Changes to an antibody Fv directed at a DUF7828 domain-containing protein

Target, a DUF7828 domain-containing protein from Enterobacterales: MKQKPVKNALIMFGSAYLVNAEEISPIFGKFYCFYCTSPMIYVCANESQKEHFVHDLTALTYQAADICPYLMPD

Starting Fv, numbered sequentially along each chain: VH: QVQLVQSGAEVKKPGSSVKVSCKASGGTISKYAVSWVRQAPGQGLEWMGGIILIFGEINYAQKFQGRVTITADESTSTAYMELSSLRSEDTAVYYCARESENQPFSAFFAIWGQGTMVTVSS VL: DIQMTQSPSTLSASVGDRVTITCRASQSVSSWLAWYQQKPGKAPKLLIYKASNLQSGVPSRFSGSGSGTEFTLTISSLQPDDFATYYCQQSLSYPLTFGGGTKVEIK

Folding the sequences together gives this model.
């Protein structure tokens, strides 16, 4: 399973808020994909990419792998 | 312009508790990180814990876990910090601090209360 | 916990000098670092956020640089108003932690 980096994710505490990885500190909670609601991992900036989110591939549901535009079969 | 106004100075005996208030005027606290930071005389800044009220999230530094309680009241735009089982080494100025509207969820604090001196003496 | 170590702990400089203060993190904080100025009897004032961004209303002689584990606050030309103690603070992980402070004395 391959995936694309994502700039925005949901943070969910009773309500859902769309947040940008460059603007939110990872201390503020658990992140979820806007499209499939699967858990996301915050990735710090490196030389090639700014801060972003990636899917936690160990926590995907079977249905999430089918519907999410950021997930690709290998 | 948002201001944080804290309750007045307190003198306490060892073993007692103190509750410091932090009221936002000209704004709100509910959708921003609010932290409590203390400073012993002649010493540096020490983070105690913080709250994001709309998330219902409260976090404490492990050093204070079990002695500190942080709460907030959205209707009055007031945050509270209660420290129990006071010791002489808890003598410090206690600050509340909030993020600016421009960097929400960053935990960078642009707005600070004036500080509350708490003196613990036997 | 991420420990933040500042150096030097005390620094003496003349008006007009270029002043450099360093902050080292015990593990990477990426760019999640702020700098504060504190004068005696006053609350801290935010100078720099996200390692290098100047807070509104802060004079342009202040600048921040660095990422990962090593960060620098620079005052390009020290002014009398800059006599203060400076603190770094990381917000990458709980608990939030501050450096021990750098006292800048003007003489």
């Amino acid at each position: 399973m391959k995936q694309k980096p994502v700039k925005n994710a949901l943070i969910m505490f009773g309500s859902a808020y769309l947040v940008n990885a460059e603007e939110i500190s990872p201390i503020f909670g658990k992140f979820y994909c806007f499209y499939c609601t699967s858990p996301m991992i915050y990735v710090c900036a490196n030389e090639s990419q700014k801060e972003h989110f990636v899917h936690d591939l160990t926590a995907l549901t079977y249905q999430a792998a089918d519907i999410c535009p950021y997930l690709m079969p290998d | 312009q948002v201001q944080l106004v804290q309750s007045g100075a307190e003198v306490k005996k060892p073993g007692s508790s103190v509750k410091v208030s932090c009221k936002a005027s000209g704004g709100t606290i509910s959708k921003y990180a609010v932290s409590w930071v203390r400073q012993a005389p002649g010493q540096g800044l020490e983070w105690m814990g913080g709250i994001i009220l709309i998330f219902g999230e409260i976090n404490y530094a492990q050093k204070f876990q079990g002695r500190v309680t942080i709460t907030a009241d959205e209707s009055t735009s007031t945050a509270y910090m209660e420290l129990s089982s006071l010791r002489s080494e808890d003598t410090a100025v206690y600050y509340c601090a909030r993020e600016s509207e421009n960097q929400p969820f960053s935990a960078f604090f642009a707005i600070w209360g004036q500080g509350t001196m708490v003196t613990v003496s036997s | 916990d991420i420990q933040m170590t500042q150096s030097p702990s005390t620094l003496s400089a003349s008006v007009g000098d270029r002043v450099t203060i360093t902050c080292r993190a015990s593990q990477s904080v990426s760019s999640w670092l702020a700098w504060y100025q504190q004068k005696p009897g006053k609350a801290p004032k935010l100078l720099i956020y996200k390692a290098s961004n100047l807070q509104s209303g802060v004079p342009s002689r202040f600048s921040g640089s660095g990422s990962g584990t090593e960060f620098t606050l620079t005052i390009s030309s020290l002014q009398p108003d800059d006599f203060a103690t400076y603190y770094c603070q990381q917000s990458l992980s709980y608990p939030l932690t501050f450096g021990g402070g750098t006292k800048v004395e003007i003489k």

All structures and binding effects described here were predicted, and experiments might show otherwise.

Variant 1. Light-chain S93L left the score essentially level with that of the starting design and was not kept. Ser93, in CDR-L3, only grazed target Ile27, and leucine did no more. The added hydrophobic bulk apparently found nothing to settle against.

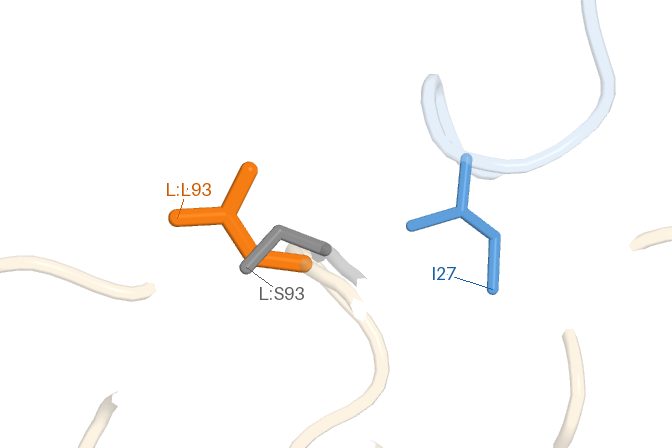
Light-chain S93L beside target Ile27, with the old side chain in gray, the new one in orange and the target in blue. The close-ups each come from a single predicted structure, whose polar contacts are dashed; only those that persist from model to model count as bonds in the text.

Variant 2. Heavy-chain F105W was superior to the starting design by the score and became the best design so far. In CDR-H3, Phe105 had rested on target Ile24 and Phe28 and shared a main-chain hydrogen bond with target Ser25. Tryptophan preserved these contacts and also reached target Tyr17 and Val19. Its larger ring probably covered this hydrophobic surface more fully than phenylalanine could.

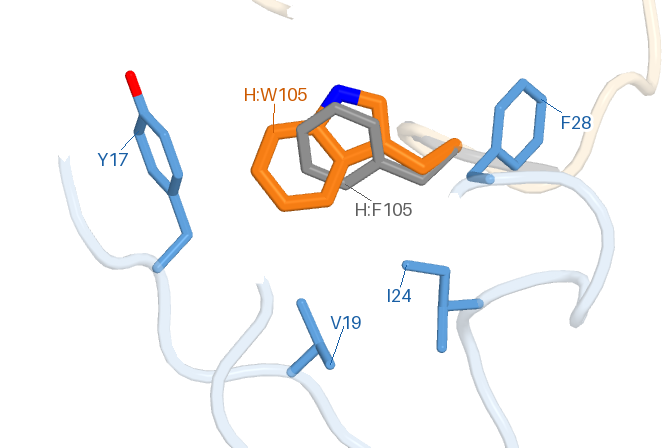
Heavy-chain F105W with target Tyr17, Val19, Ile24 and Phe28.

Variant 3. Heavy-chain I52F/light-chain W32F scored as far inferior to the best design so far and was discarded. Heavy-chain Phe52, in CDR-H2, lay against target Phe28 as isoleucine had. In CDR-L1, light-chain Trp32 had spanned target Glu22 through Pro26 and hydrogen-bonded to target Tyr42. Phenylalanine, smaller and lacking a donor, still touched Tyr42 but lost that bond and the contacts with both glutamates. These losses were a plausible cause, although the two changes were not separated.

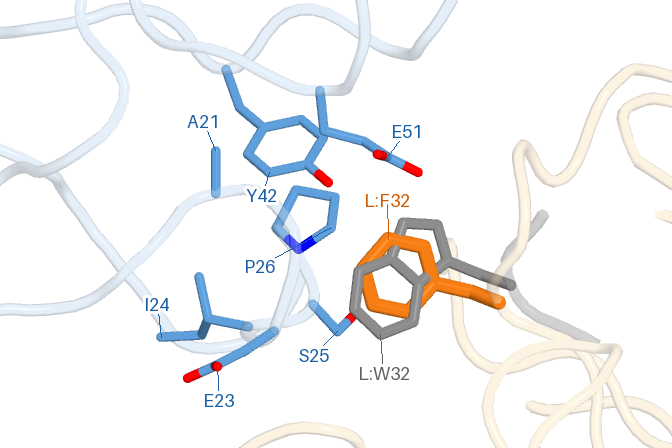
Light-chain W32F with target Glu23, Ile24, Ser25, Pro26 and Tyr42.

Variant 4. Heavy-chain F55K/S106T proved superior by the score, and both changes were carried forward. In CDR-H2, Phe55 had contacted target Ile11, Phe13 and Tyr17. Lysine retained only Phe13 but added a hydrogen bond to the backbone of target Phe28, a pairing suited to its aliphatic stem and amino tip. In CDR-H3, Thr106 stayed as marginal to the interface as serine had been. The contacts pointed toward the lysine, but this variant alone could not assign the credit.

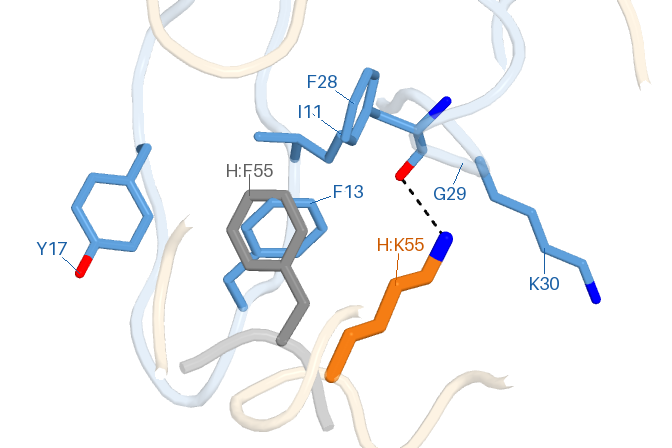
Heavy-chain F55K with target Ile11, Phe13, Tyr17, Phe28 and Gly29.

Variant 5. With heavy-chain W105R/A107G, the score was comparable to that of the best design so far, and neither change was adopted. Arg105 held the main-chain bond to target Ser25 and the packing against Phe13, Ile24 and Phe28, but gave up Tyr17 and Val19. Gly107 only brushed target Phe28, on which alanine had rested. New CDR-H2 contacts with target Phe13, Gly14 and Gly29 may have offset these losses.

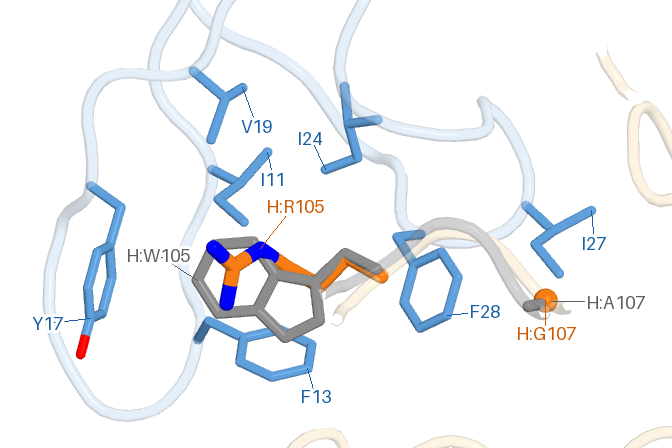
Heavy-chain W105R/A107G with target Phe13, Tyr17, Val19, Ile24, Ile27 and Phe28.

Variant 6. Heavy-chain I54N gave a superior score and was incorporated into the best design so far. This CDR-H2 residue stayed against target Phe13 and gained a main-chain hydrogen bond with target Gly14. Because that bond joined two backbones, asparagine probably helped indirectly, permitting a loop shape less accessible to β-branched isoleucine. Heavy-chain Lys55 switched its bond from target Phe28 to Gly29, and heavy-chain Lys31 and Ile52 reached target Tyr17 and Phe13, respectively. Light-chain Ser30, however, lost its bonds to target Ala45 and Glu51.

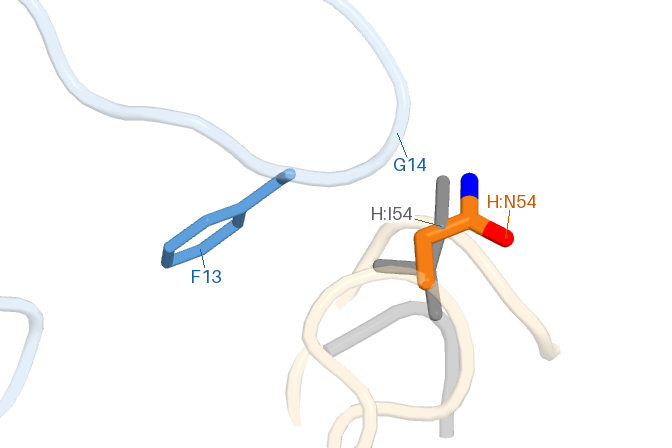
Heavy-chain I54N with target Phe13 and Gly14.

Variant 7. Light-chain W32H was greatly inferior by the score and was set aside. Histidine maintained the hydrogen bond to target Tyr42 and the contacts with Ser25 and Pro26, but no longer covered Glu23 or Ile24. The bond between heavy-chain Asn54 and target Gly14 also disappeared. Bonding to Tyr42 thus seemed insufficient without the broad face of the indole.

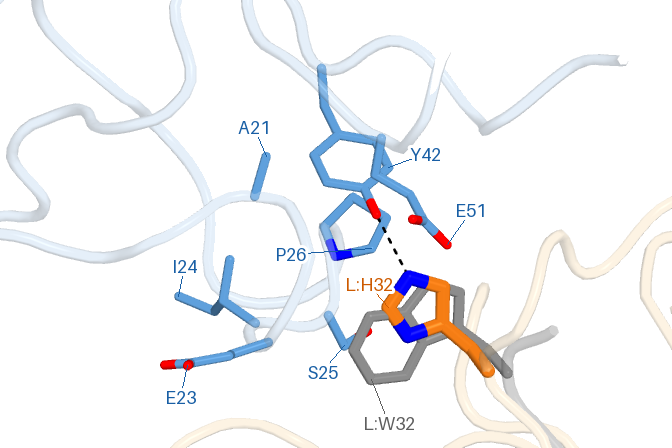
Light-chain W32H with target Glu23, Ile24, Ser25, Pro26 and Tyr42.

Variant 8. Light-chain Y94N scored as inferior to the best design so far, so tyrosine stayed. Both residues contacted target Ile27 from CDR-L3, but a small polar amide was presumably a poorer partner for that aliphatic side chain. Heavy-chain Lys31 also lost target Tyr17, and heavy-chain Lys55 lost its bond to target Gly29.

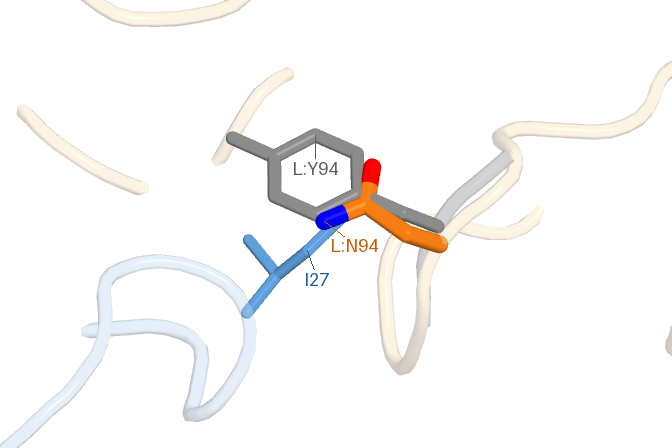
Light-chain Y94N with target Ile27.

Variant 9. The score for light-chain L96F was far inferior, and the change was dropped. Leu96, in CDR-L3, had scarcely reached target Ile27, whereas phenylalanine pressed against both Ile27 and Phe28. Meanwhile, heavy-chain Asn54, Lys55 and Trp105 lost contacts with target Phe13, Gly29 and Ile11, respectively. The ring may have crowded the target loop and disturbed its fit against the heavy chain.

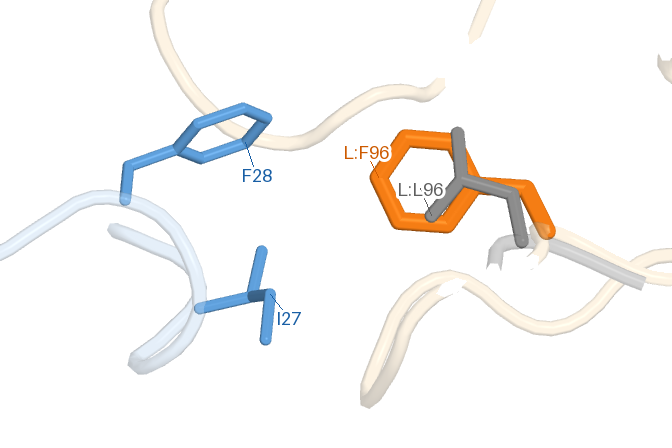
Light-chain L96F with target Ile27 and Phe28.

Variant 10. Light-chain L92F made no appreciable difference to the score and was not retained. Leucine at this CDR-L3 position lay on target Pro26, and phenylalanine kept that contact while extending to target Cys44. Either hydrophobic side chain appeared adequate to cover the proline.

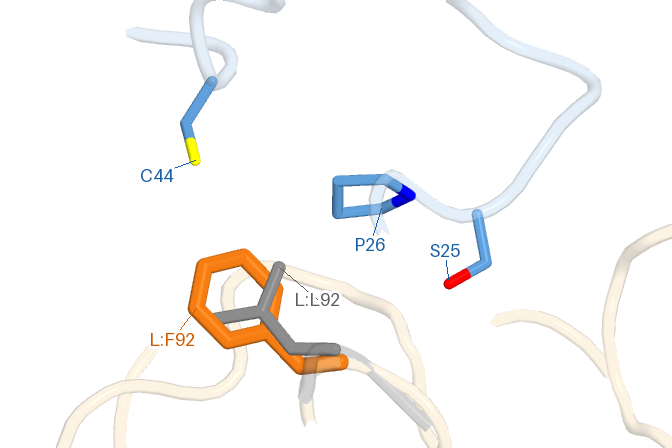
Light-chain L92F with target Ser25, Pro26 and Cys44.

Variant 11. Heavy-chain K55F, a return to the starting residue, was far inferior by the score, and lysine remained. Phenylalanine still touched target Phe13 but could not bond to the Gly29 backbone. Heavy-chain Ile52 and Asn54 came away from target Phe13, and heavy-chain Lys31 from target Tyr17. Since heavy-chain Thr106 was still present, this variant isolated the value of lysine, at least alongside Asn54.

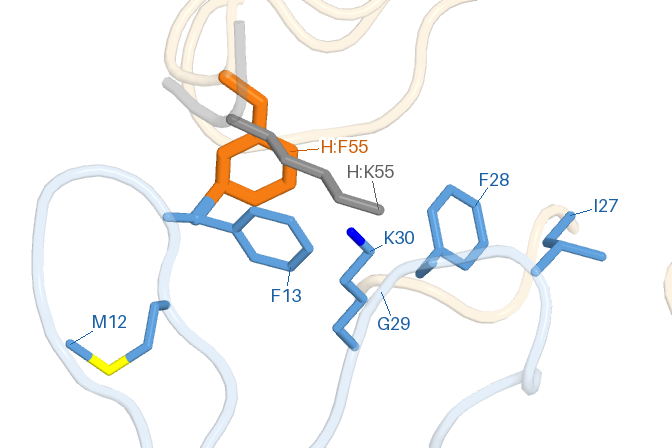
Heavy-chain K55F with target Phe13, Phe28 and Gly29.

Variant 12. Heavy-chain I52Y/light-chain Y94M produced an inferior score, and neither change was kept. Heavy-chain Ile52 had bridged target Phe13 and Phe28, whereas tyrosine merely skimmed Phe13, and the nearby bond to target Gly14 was lost. Light-chain Met94 continued to contact target Ile27. A poor fit of the bulkier heavy-chain residue seemed likely, although a cost from the methionine could not be excluded.

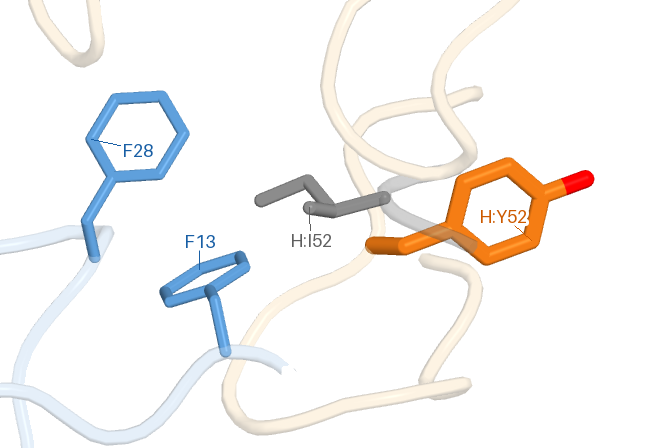
Heavy-chain I52Y with target Phe13 and Phe28.

Variant 13. Light-chain S30D scored on a par with the best design so far and was not taken forward. Like serine, this CDR-L1 aspartate touched target Cys44, and it added a hydrogen bond to the Ala45 backbone. It also lay against target Glu51, where repulsion between carboxylates may have cancelled any benefit.

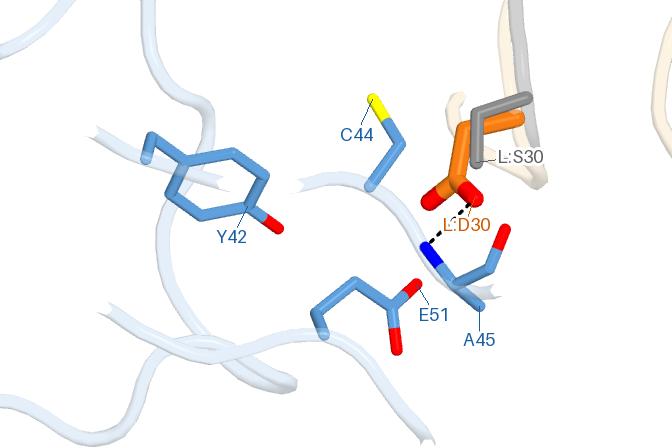
Light-chain S30D with target Tyr42, Cys44, Ala45 and Glu51.

Variant 14. By the score, heavy-chain N54V was inferior, and asparagine was retained. Valine preserved the packing against target Phe13 but not the main-chain bond with Gly14. Isoleucine had lacked the same bond, supporting the inference that β-branching disfavored the loop shape needed to form it.

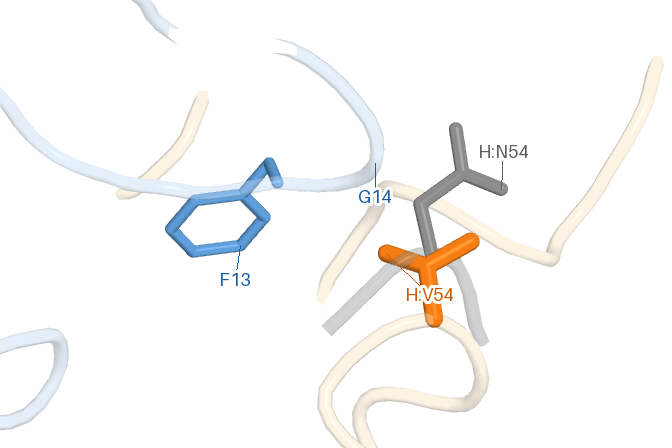
Heavy-chain N54V with target Phe13 and Gly14.

Variant 15. Heavy-chain P104T was inferior by the score and was not adopted. Both residues made only glancing contact with target Glu23, so direct contacts did not explain the result. Heavy-chain Lys31 and Asn54 lost their packing against the target, and proline may have helped by stiffening CDR-H3.

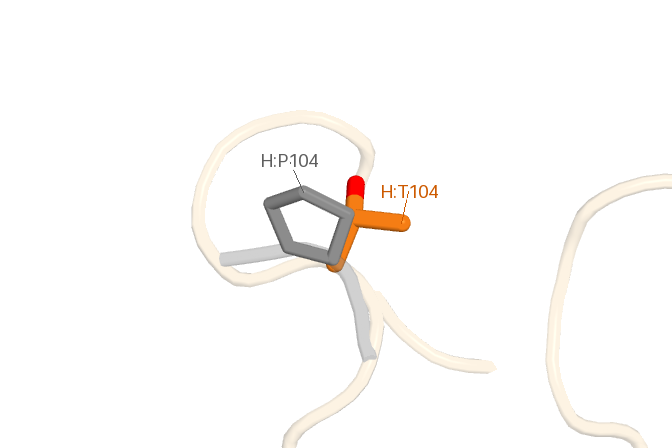
Heavy-chain P104T, with no target residue near enough to be drawn.

The best design overall was variant 6, which carried heavy-chain I54N/F55K/F105W/S106T and the original light chain. It was far superior to the starting design by the score, and its interface was predicted with confidence.

Final Fv: VH: QVQLVQSGAEVKKPGSSVKVSCKASGGTISKYAVSWVRQAPGQGLEWMGGIILNKGEINYAQKFQGRVTITADESTSTAYMELSSLRSEDTAVYYCARESENQPWTAFFAIWGQGTMVTVSS VL: DIQMTQSPSTLSASVGDRVTITCRASQSVSSWLAWYQQKPGKAPKLLIYKASNLQSGVPSRFSGSGSGTEFTLTISSLQPDDFATYYCQQSLSYPLTFGGGTKVEIK

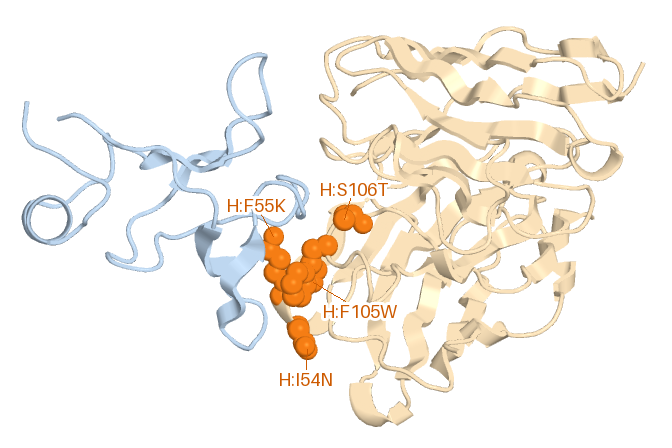
The final complex, with the target in pale blue, the binder in pale orange and the side chains that differ from the start as orange spheres.

The predictions favored a binder that covered the target's Glu23 to Phe28 loop and the hydrophobic surface around Phe13, while bonding to exposed backbone. On the heavy chain, this meant a large side chain at position 105, where tryptophan surpassed phenylalanine and arginine kept pace when paired with Gly107. It also meant Asn54 for the main-chain bond to target Gly14, Lys55 as a donor to target Gly29, and probably aliphatic Ile52 between target Phe13 and Phe28. On the light chain, the predictions favored Trp32 for its broad ring and bond to target Tyr42, and aromatic Tyr94 against target Ile27, while positions 30, 92 and 93 tolerated the changes tried. They disfavored smaller rings at light-chain 32, a small polar residue at light-chain 94, aromatic bulk at light-chain 96, β-branching at heavy-chain 54, phenylalanine at heavy-chain 55 and threonine in place of heavy-chain Pro104.